# Editing a minibinder against a SnoaL-like domain-containing protein

The target was a SnoaL-like domain-containing protein.

Target sequence: MKTSWMLAILAAAAIAITCSQAAQKSATTTADDMTAVARMVSSIDTYAADADIEGFLTYVADDAVMLPPGEPAVVGKNAIREWYTVFYENFNNDMTHESLEVDAFGDIIIARGNATGAVTPKAGGAPIPFNNKYLFVIKRQADGSLQVWRAAFNENAR

Starting binder sequence: EEEESEEAKKKRAKKRKEAKKLLKAIIKNSKDLDDRREAMRALLSVGVNNDDDIEDRLERYQKKYGDIADAERRRRR

The predicted pose of the binder on its target:
């Protein structure tokens, strides 16, 4: 008699716990993604300091598009490679990314933040400071690795 | 048109080199930080593009960065 309703209460509690755990797993995916994105942008900063174009390109999708300020889009990984080739032929770069928001929607991650530092012309002249905001659309691969699929950036202030 | 002549290819290459030279000079020598930043952005774009618009780009850069100097030279003469 009383044993029967105690089993029913335990079964209802187990169902509620399972539903709550499923909801928490959906909510906690963003925290793991924040860590992964922060590691990605930190690695990009290291590759930029070393002028390691191929290292940086491991984080770039084959069909990626970069949207620089005031100039046409740079379409595809090969065009992005050429852009950075010209960049490091002419400049040294000291850049730091600061990740601010990361939101995951399945295998698409939308990330925004700031990128700050200075560009030093190799031919001479004073360093050119920069303070940019960025928006990345990132594809999560089947192995969990991240690739930037779309990147836009522009200046915060003059 | 269907095929570009060797002369047209050489003309575009010369204009691309001239554009890059002007932009690099602004990056190195200008005291206006905004001009240096804009020239840097343009230099990176010219280096990637296939130069379909290089004649228009060079004209814009010469007008933006060269017009005041040219006007100053004409007034002194």
């Amino acid at each position: 008699m009383k044993t029967s309703w105690m089993l029913a209460i335990l079964a209802a509690a187990a169902i509620a716990i399972t539903c709550s755990q499923a909801a928490q797993k959906s909510a906690t995916t963003t925290a793991d993604d924040m860590t992964a994105v922060a590691r990605m942008v930190s690695s990009i900063d290291t590759y930029a300091a070393d002028a390691d174009i191929e290292g940086f390109l491991t984080y770039v999708a084959d069909d990626a598009v970069m949207l620089p300020p005031g100039e046409p889009a740079v379409v595809g990984k090969n065009a992005i490679r050429e852009w950075y080739t010209v960049f490091y032929e002419n400049f040294n770069n000291d850049m730091t990314h600061e990740s601010l928001e990361v939101d995951a929607f399945g295998d698409i991650i939308i990330a925004r933040g700031n990128a700050t530092g200075a560009v030093t012309p190799k031919a001479g002249g004073a360093p050119i400071p920069f303070n940019n905001k960025y928006l990345f659309v990132i594809k999560r691969q089947a192995d969990g690795s991240l690739q930037v699929w779309r990147a836009a950036f522009n200046e915060n202030a003059r | 048109e269907e095929e570009e002549s060797e002369e047209a290819k050489k003309k575009r290459a010369k204009k691309r080199k001239e554009a890059k030279k002007l932009l690099k000079a602004i990056i190195k020598n200008s005291k206006d930080l905004d001009d240096r930043r804009e020239a840097m952005r343009a230099l990176l774009s010219v280096g990637v593009n296939n130069d379909d618009d290089i004649e228009d780009r060079l004209e814009r850069y010469q007008k933006k960065y060269g017009d005041i100097a040219d006007a100053e030279r004409r007034r002194r003469r």

None of these binders was made or assayed; both the structures and the binding effects are predictions.

## 1. D34Y/R57F

Binder D34, on helix 2, formed a salt bridge with target R158, and binder R57, on helix 3, formed one with target E71. The predicted binding call for D34Y/R57F was a large loss, so the starting design remained the baseline. Neither ring found a steady contact, suggesting that aromatics were poor partners for these charged spots.

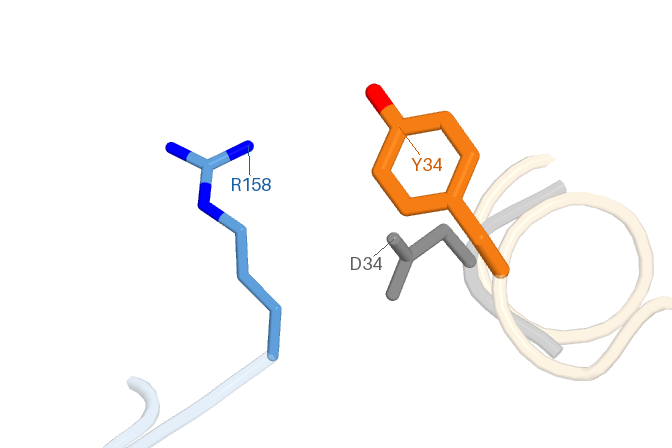
D34Y near target R158, with the old side chain gray, the new one orange and the target blue. Throughout, dashed lines are the polar contacts of just the one model drawn; the text goes by what most predictions agree on, which may be fewer bonds.

## 2. D34N/S45D

Binder D34 paired with target R158, while S45 hydrogen-bonded to target E71. The computed outcome of D34N/S45D was no real change in binding, and the edits were not kept. Both new residues only grazed the target, and binder R57 also lost its salt bridge. Apparently, broken bridges alone did not explain variant 1.

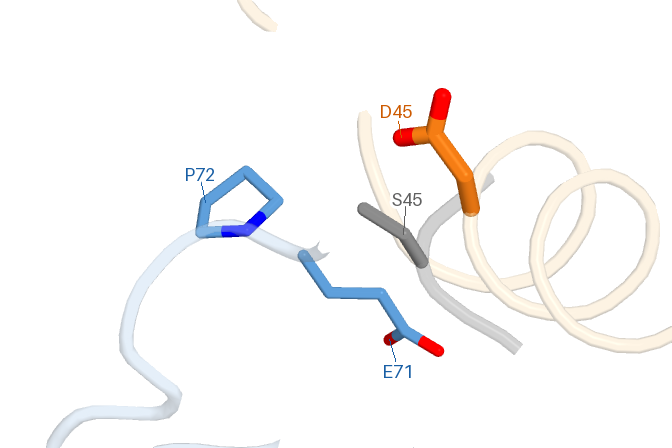
S45D beside target E71 and P72.

## 3. R41F/L44V/V48S

Along helix 2, R41 touched target P69 and paired with E155, L44 lay on target W83, V86 and F87, and V48 met target V74, E82 and W83. With R41F/L44V/V48S, the binder was predicted to bind more tightly, and it became the baseline.

F41 settled against target P69, W83 and F153, V44 kept the leucine's partners, and S48 rested on target E82 and V86. A ring plausibly suited this nonpolar patch better than a charge did, outweighing the lost salt bridges to target E155 and R158, though no edit was isolated.

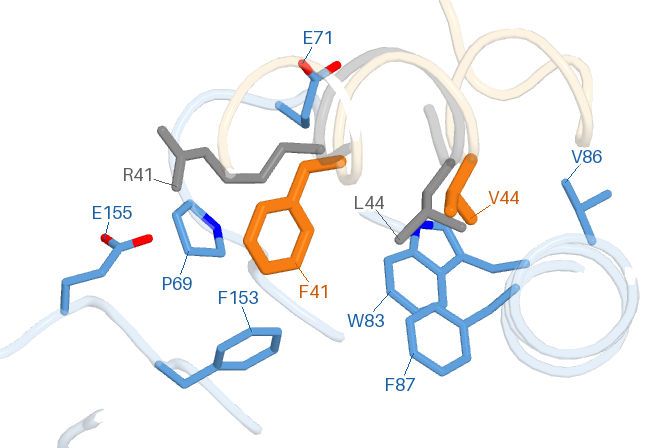
L44V and R41F among target P69, W83, V86, F87 and F153.

## 4. E38W/M40E

Binder E38 only brushed target E71, whereas M40 nestled against target F91 and V119. If E38W/M40E were engineered in, the target would be expected to find the binder a far looser partner. No reliable bound arrangement emerged, and the baseline stood. A carboxylate in a hydrophobic site was the likely problem, although the bulky tryptophan may have contributed.

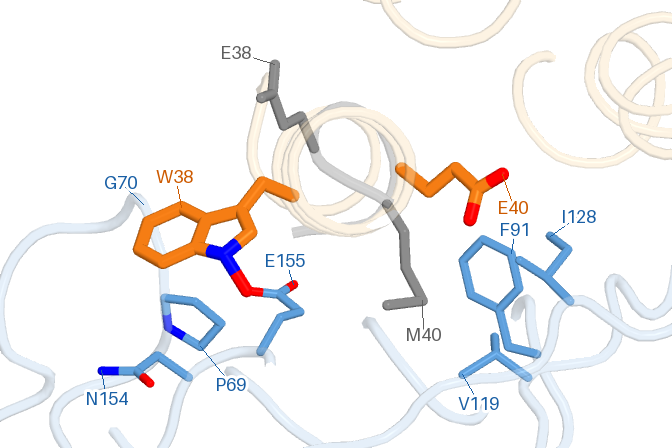
E38W and M40E with target P69, F91, V119, I128 and E155.

## 5. F41L/V44L

Binder F41 contacted target P69, W83 and F153, and V44 covered target W83, V86 and F87. Set against the baseline, F41L/V44L was modelled as an equivalent binder and was not adopted. L41 reached only target P69, L44 kept the same partners, and binder R37 and M40 picked up target F130. Both positions seemed to allow some latitude in hydrophobic shape.

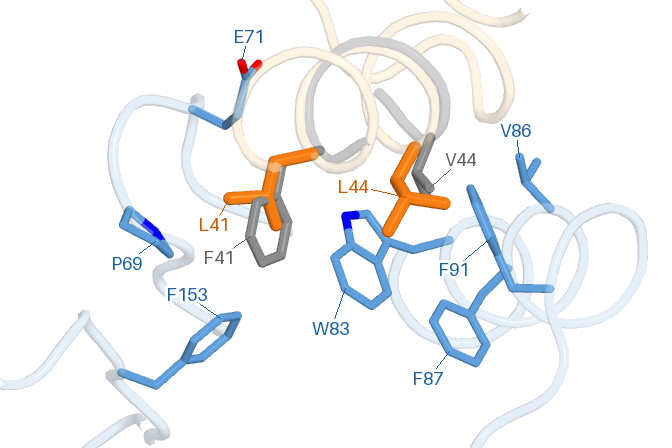
V44L and F41L near target P69, W83, V86, F87 and F153.

## 6. L33D/E38D/F41L

Binder L33 rested on target P129, E38 skimmed target E71, and F41 sat against target P69, W83 and F153. Variant L33D/E38D/F41L was predicted to preserve affinity, leaving the baseline unchanged. D33 still met target P129, and L41 retained target P69 and W83. D38 bridged to target R158 but also approached the acidic E155, so attraction and repulsion may have cancelled.

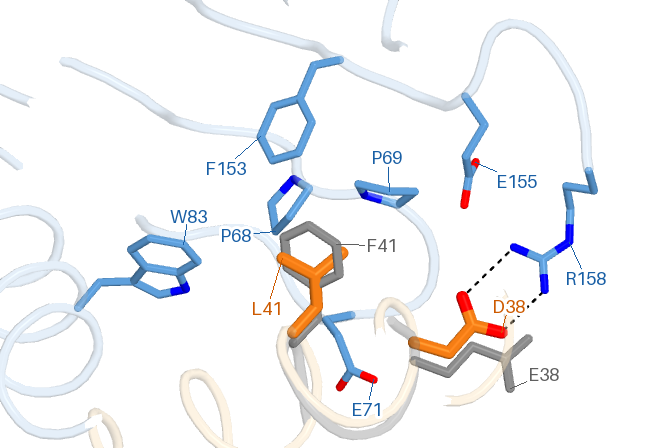
F41L and E38D with target P69, W83, F153, E155 and R158.

## 7. R16K/N29S

Neither R16 nor N29, both on binder helix 1, held a steady target contact. The computed call for R16K/N29S was no change, and neither edit was retained. The replacements also made no lasting contact, which probably explains the indifference.

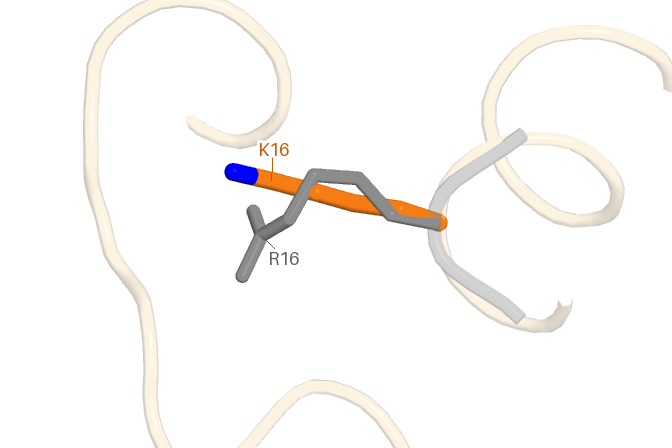
R16K, with no target residue near enough to be drawn.

## 8. R36Y/A42V/V44K

Binder R36 hydrogen-bonded to the backbone of target A126 and leaned on I128, A42 grazed target E71, and V44 faced target W83, V86 and F87. The predicted outcome of R36Y/A42V/V44K was a large loss of binding, and it was discarded. The binder could not be placed with confidence. Burying a lysine among nonpolar residues was the obvious suspect, but the other edits could share the blame.

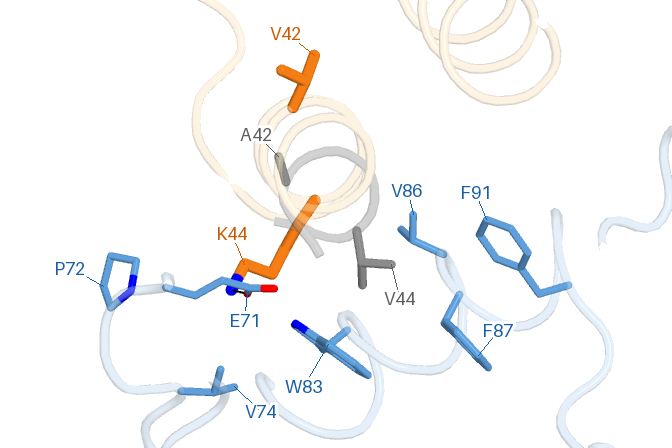
V44K and A42V near target E71, W83, V86 and F87.

## 9. V44Y/S45L/N50Y

Binder V44 lay on target W83, V86 and F87, while S45 and the loop residue N50 hydrogen-bonded to target E71 and the A73 backbone, respectively. With V44Y/S45L/N50Y, the modelled binder held far less tightly, so the baseline stayed.

Y44 traded target F87 for E82, L45 lay against target E71 and P72, and Y50 found no steady partner. Binder S48 lost its contacts too. Tyrosine may have been too large at position 44, compounding the loss of the hydrogen bonds.

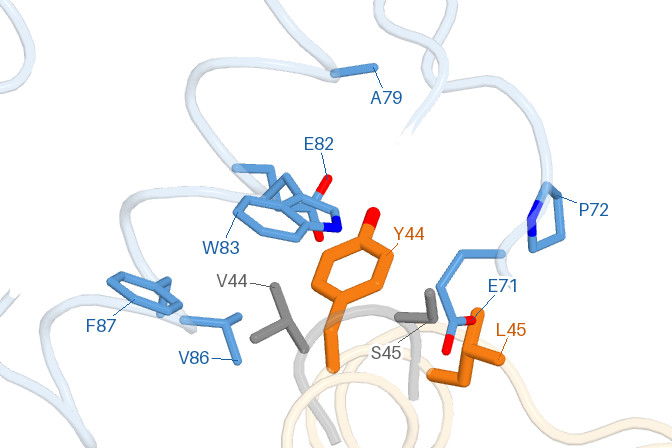
V44Y and S45L among target E71, P72, E82, W83, V86 and F87.

## 10. L33K/F41Y/R57K

Binder L33 touched target P129, F41 met target P69, W83 and F153, and R57 paired with target E71. With L33K/F41Y/R57K built in, the target was predicted to find an essentially unchanged partner, and the edits were left out. K33 and Y41 preserved those contacts, while K57 scarcely reached target E71. Position 33 appeared indifferent to charge, and position 41 seemed to have room for a hydroxyl.

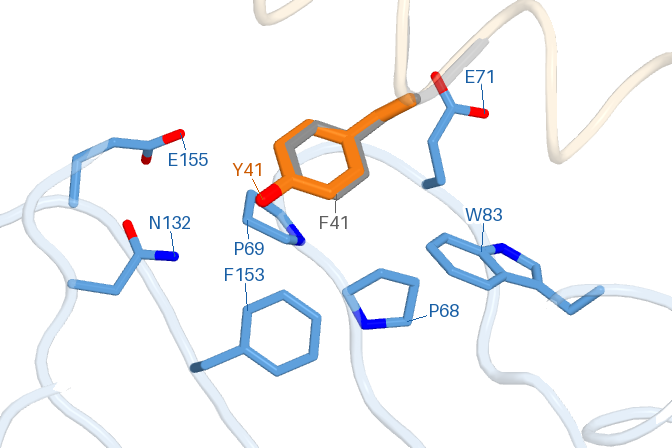
F41Y beside target P69, W83, F153 and E155.

## 11. R36L/A42V/R57Q

Binder R36 engaged target I128 and the A126 backbone, while A42 brushed target E71 and R57 bridged to it. Against the baseline, R36L/A42V/R57Q was computed to be a weaker binder and was dropped. L36 kept only target I128, V42 remained peripheral, and Q57 lay on target P72. Losing the backbone hydrogen bond and the positive charge near target E71 probably outweighed new packing elsewhere.

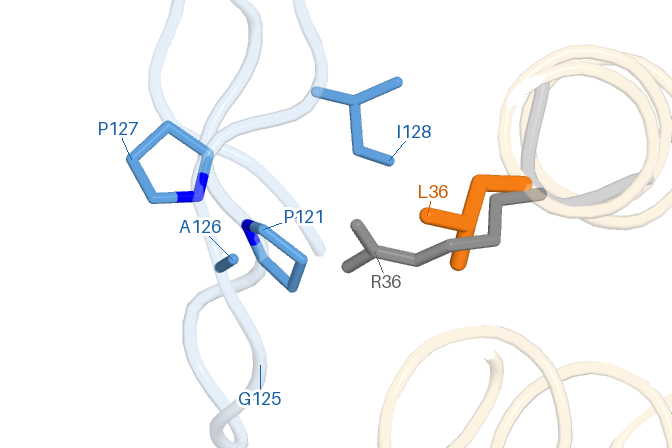
R36L near target A126, P127 and I128.

## 12. R16K/R37M

Binder R16 had no steady partner, whereas R37, on helix 2, lay against target I128 and hydrogen-bonded to the P129 backbone. Variant R16K/R37M was predicted to enhance affinity, and both edits entered the baseline.

M37 gave up the hydrogen bond but packed against target I128 and F130. Binder M40 gained target F87, and binder D34 recovered its bridge to target R158. Since R16K had been part of a neutral pair in variant 7, R37M was the likelier cause, perhaps because a flexible, uncharged chain better matched this hydrophobic surface.

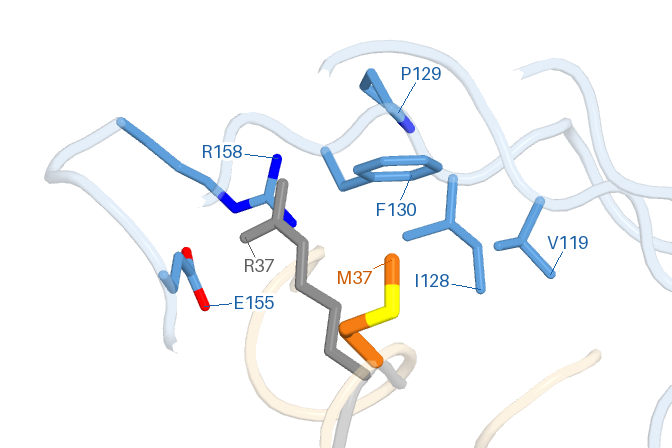
R37M with target V119, I128, P129 and F130.

## 13. F41D/S45K

Binder F41 now contacted target P68, P69, W83 and F153, and S45 rested on target E71. The predicted call for F41D/S45K was a large loss, and the baseline held. There was no trustworthy complex to inspect. Aspartate presumably sacrificed the ring's packing and was costly to desolvate, though the lysine's part could not be separated.

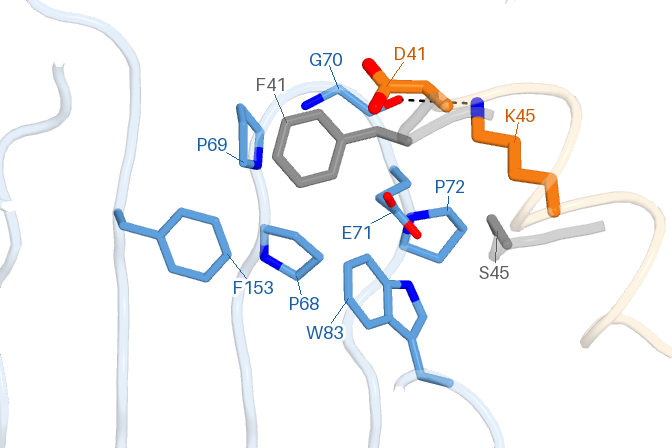
F41D and S45K among target P68, P69, E71, W83 and F153.

## 14. M37Q/A42R/R57T

Binder M37 lay on target I128 and F130, A42 skimmed target E71, and R57 engaged target E71 and P72. The modelled outcome of M37Q/A42R/R57T was a loss of binding, so it was set aside.

Q37 hydrogen-bonded to target E155 and R158 instead, and R42 took over the salt bridge to target E71. Binder T57 and N50 disengaged. The new polar contacts apparently did not repay the lost hydrophobic packing and loop contacts.

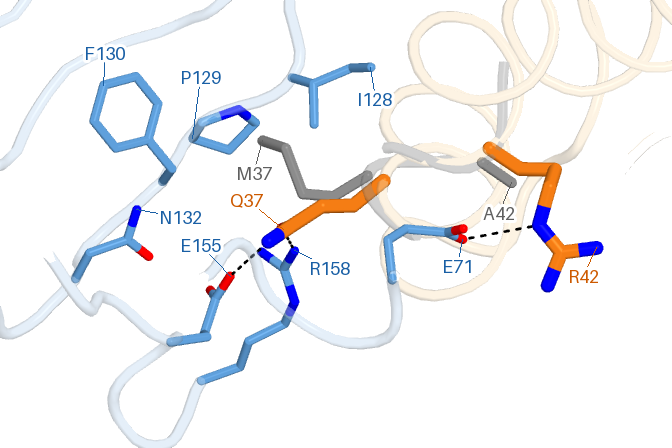
M37Q and A42R with target E71, I128, F130, E155 and R158.

## 15. F41W/R57L

Binder F41 occupied the patch of target P68, P69, W83 and F153, while R57 bridged to target E71 and touched P72. With F41W/R57L, the binder was expected to bind less tightly, and neither edit was kept. W41 lost target P68 but hydrogen-bonded to E155, and L57 retained only target P72. As the indole preserved most of the packing, the missing charge at position 57 may have mattered more.

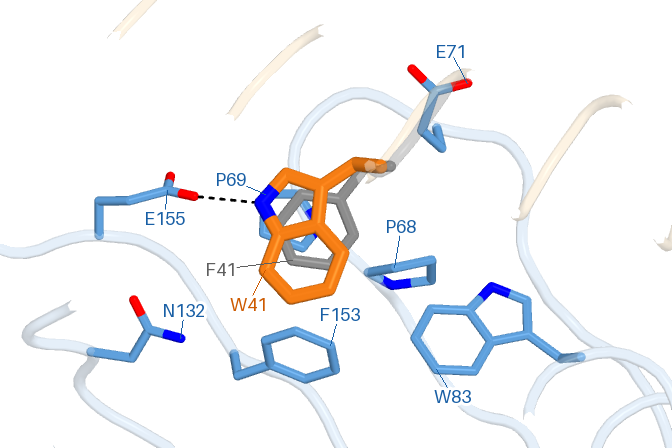
F41W beside target P68, P69, W83, F153 and E155.

## 16. K28G/R57Y

K28, on binder helix 1, touched target G124, and R57 held target E71 and P72. Given K28G/R57Y, the target was predicted to find a much looser partner, and the baseline remained. G28 made no steady contact, Y57 kept only target P72, and the binder's loop residues N50 and D52 let go. An aromatic at position 57 again looked unsuitable, although glycine could also have weakened helix 1.

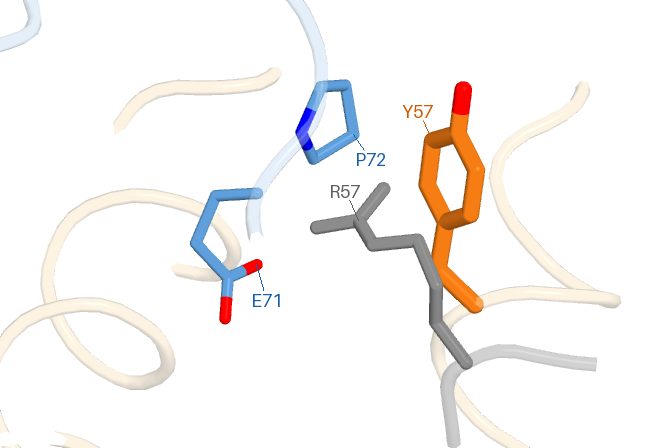
R57Y next to target E71 and P72.

## 17. F41M/S45D

Binder F41 sat against target P68, P69, W83 and F153, with S45 against target E71. Compared with the baseline, F41M/S45D was modelled as a far weaker binder and was rejected.

M41 missed target F153, D45 pressed its charge close to target E71, and the binder's loop contacts disappeared. Repulsion was a plausible cause. S45D had been tolerated in variant 2, but on that earlier baseline it hardly reached the glutamate.

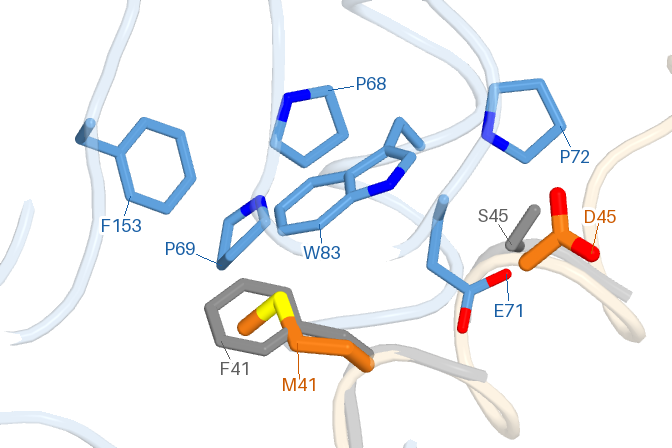
F41M and S45D near target P68, P69, E71, W83 and F153.

## 18. D34E/S48T

Binder D34 paired with target R158, and S48 touched target E82. Variant D34E/S48T was predicted to lower affinity and was not carried forward. E34 lost the bridge, T48 kept its partner, and binder N50 and D52 came away from the target. Losing that bridge had been tolerated before, so the loop may have mattered more, but the contacts did not explain why it detached.

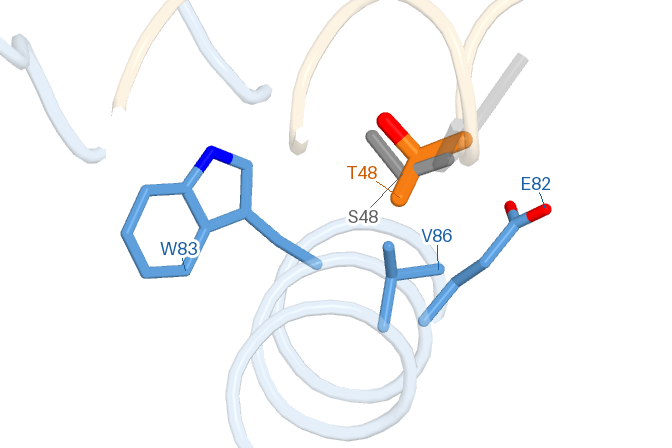
S48T with target E82, W83 and V86.

## The best design and what the target wants

The best design was variant 12, carrying R16K/R37M/R41F/L44V/V48S, and it was predicted to bind far better than the start.

Final binder sequence: EEEESEEAKKKRAKKKKEAKKLLKAIIKNSKDLDDRMEAMFALVSVGSNNDDDIEDRLERYQKKYGDIADAERRRRR

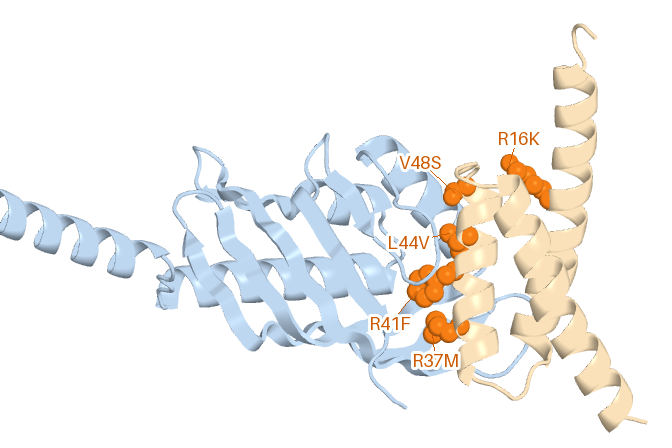
The final complex, with the target pale blue, the binder pale orange and the side chains that differ from the start as orange spheres.

The predictions favored a continuous hydrophobic face on binder helix 2. That meant methionine at 37 against target I128 and F130, methionine at 40 against target F87, F91 and V119, and valine or leucine at 44 against target W83, V86 and F87. Position 41, facing target P69, W83 and F153, accepted phenylalanine, tyrosine or leucine.

Around that face, they favored keeping binder R36 and N50 hydrogen-bonded to the target backbone, serines at 45 and 48, and a positive residue at 57 near target E71. Position 33 was permissive.

Because edits always came in groups, the things to avoid remain inferences: charges at 40 or 44, an acid at 41 or pressed against target E71, tyrosine at 44, uncharged and especially aromatic residues at 57, and changes that lift the binder's loop off target P72 and A73.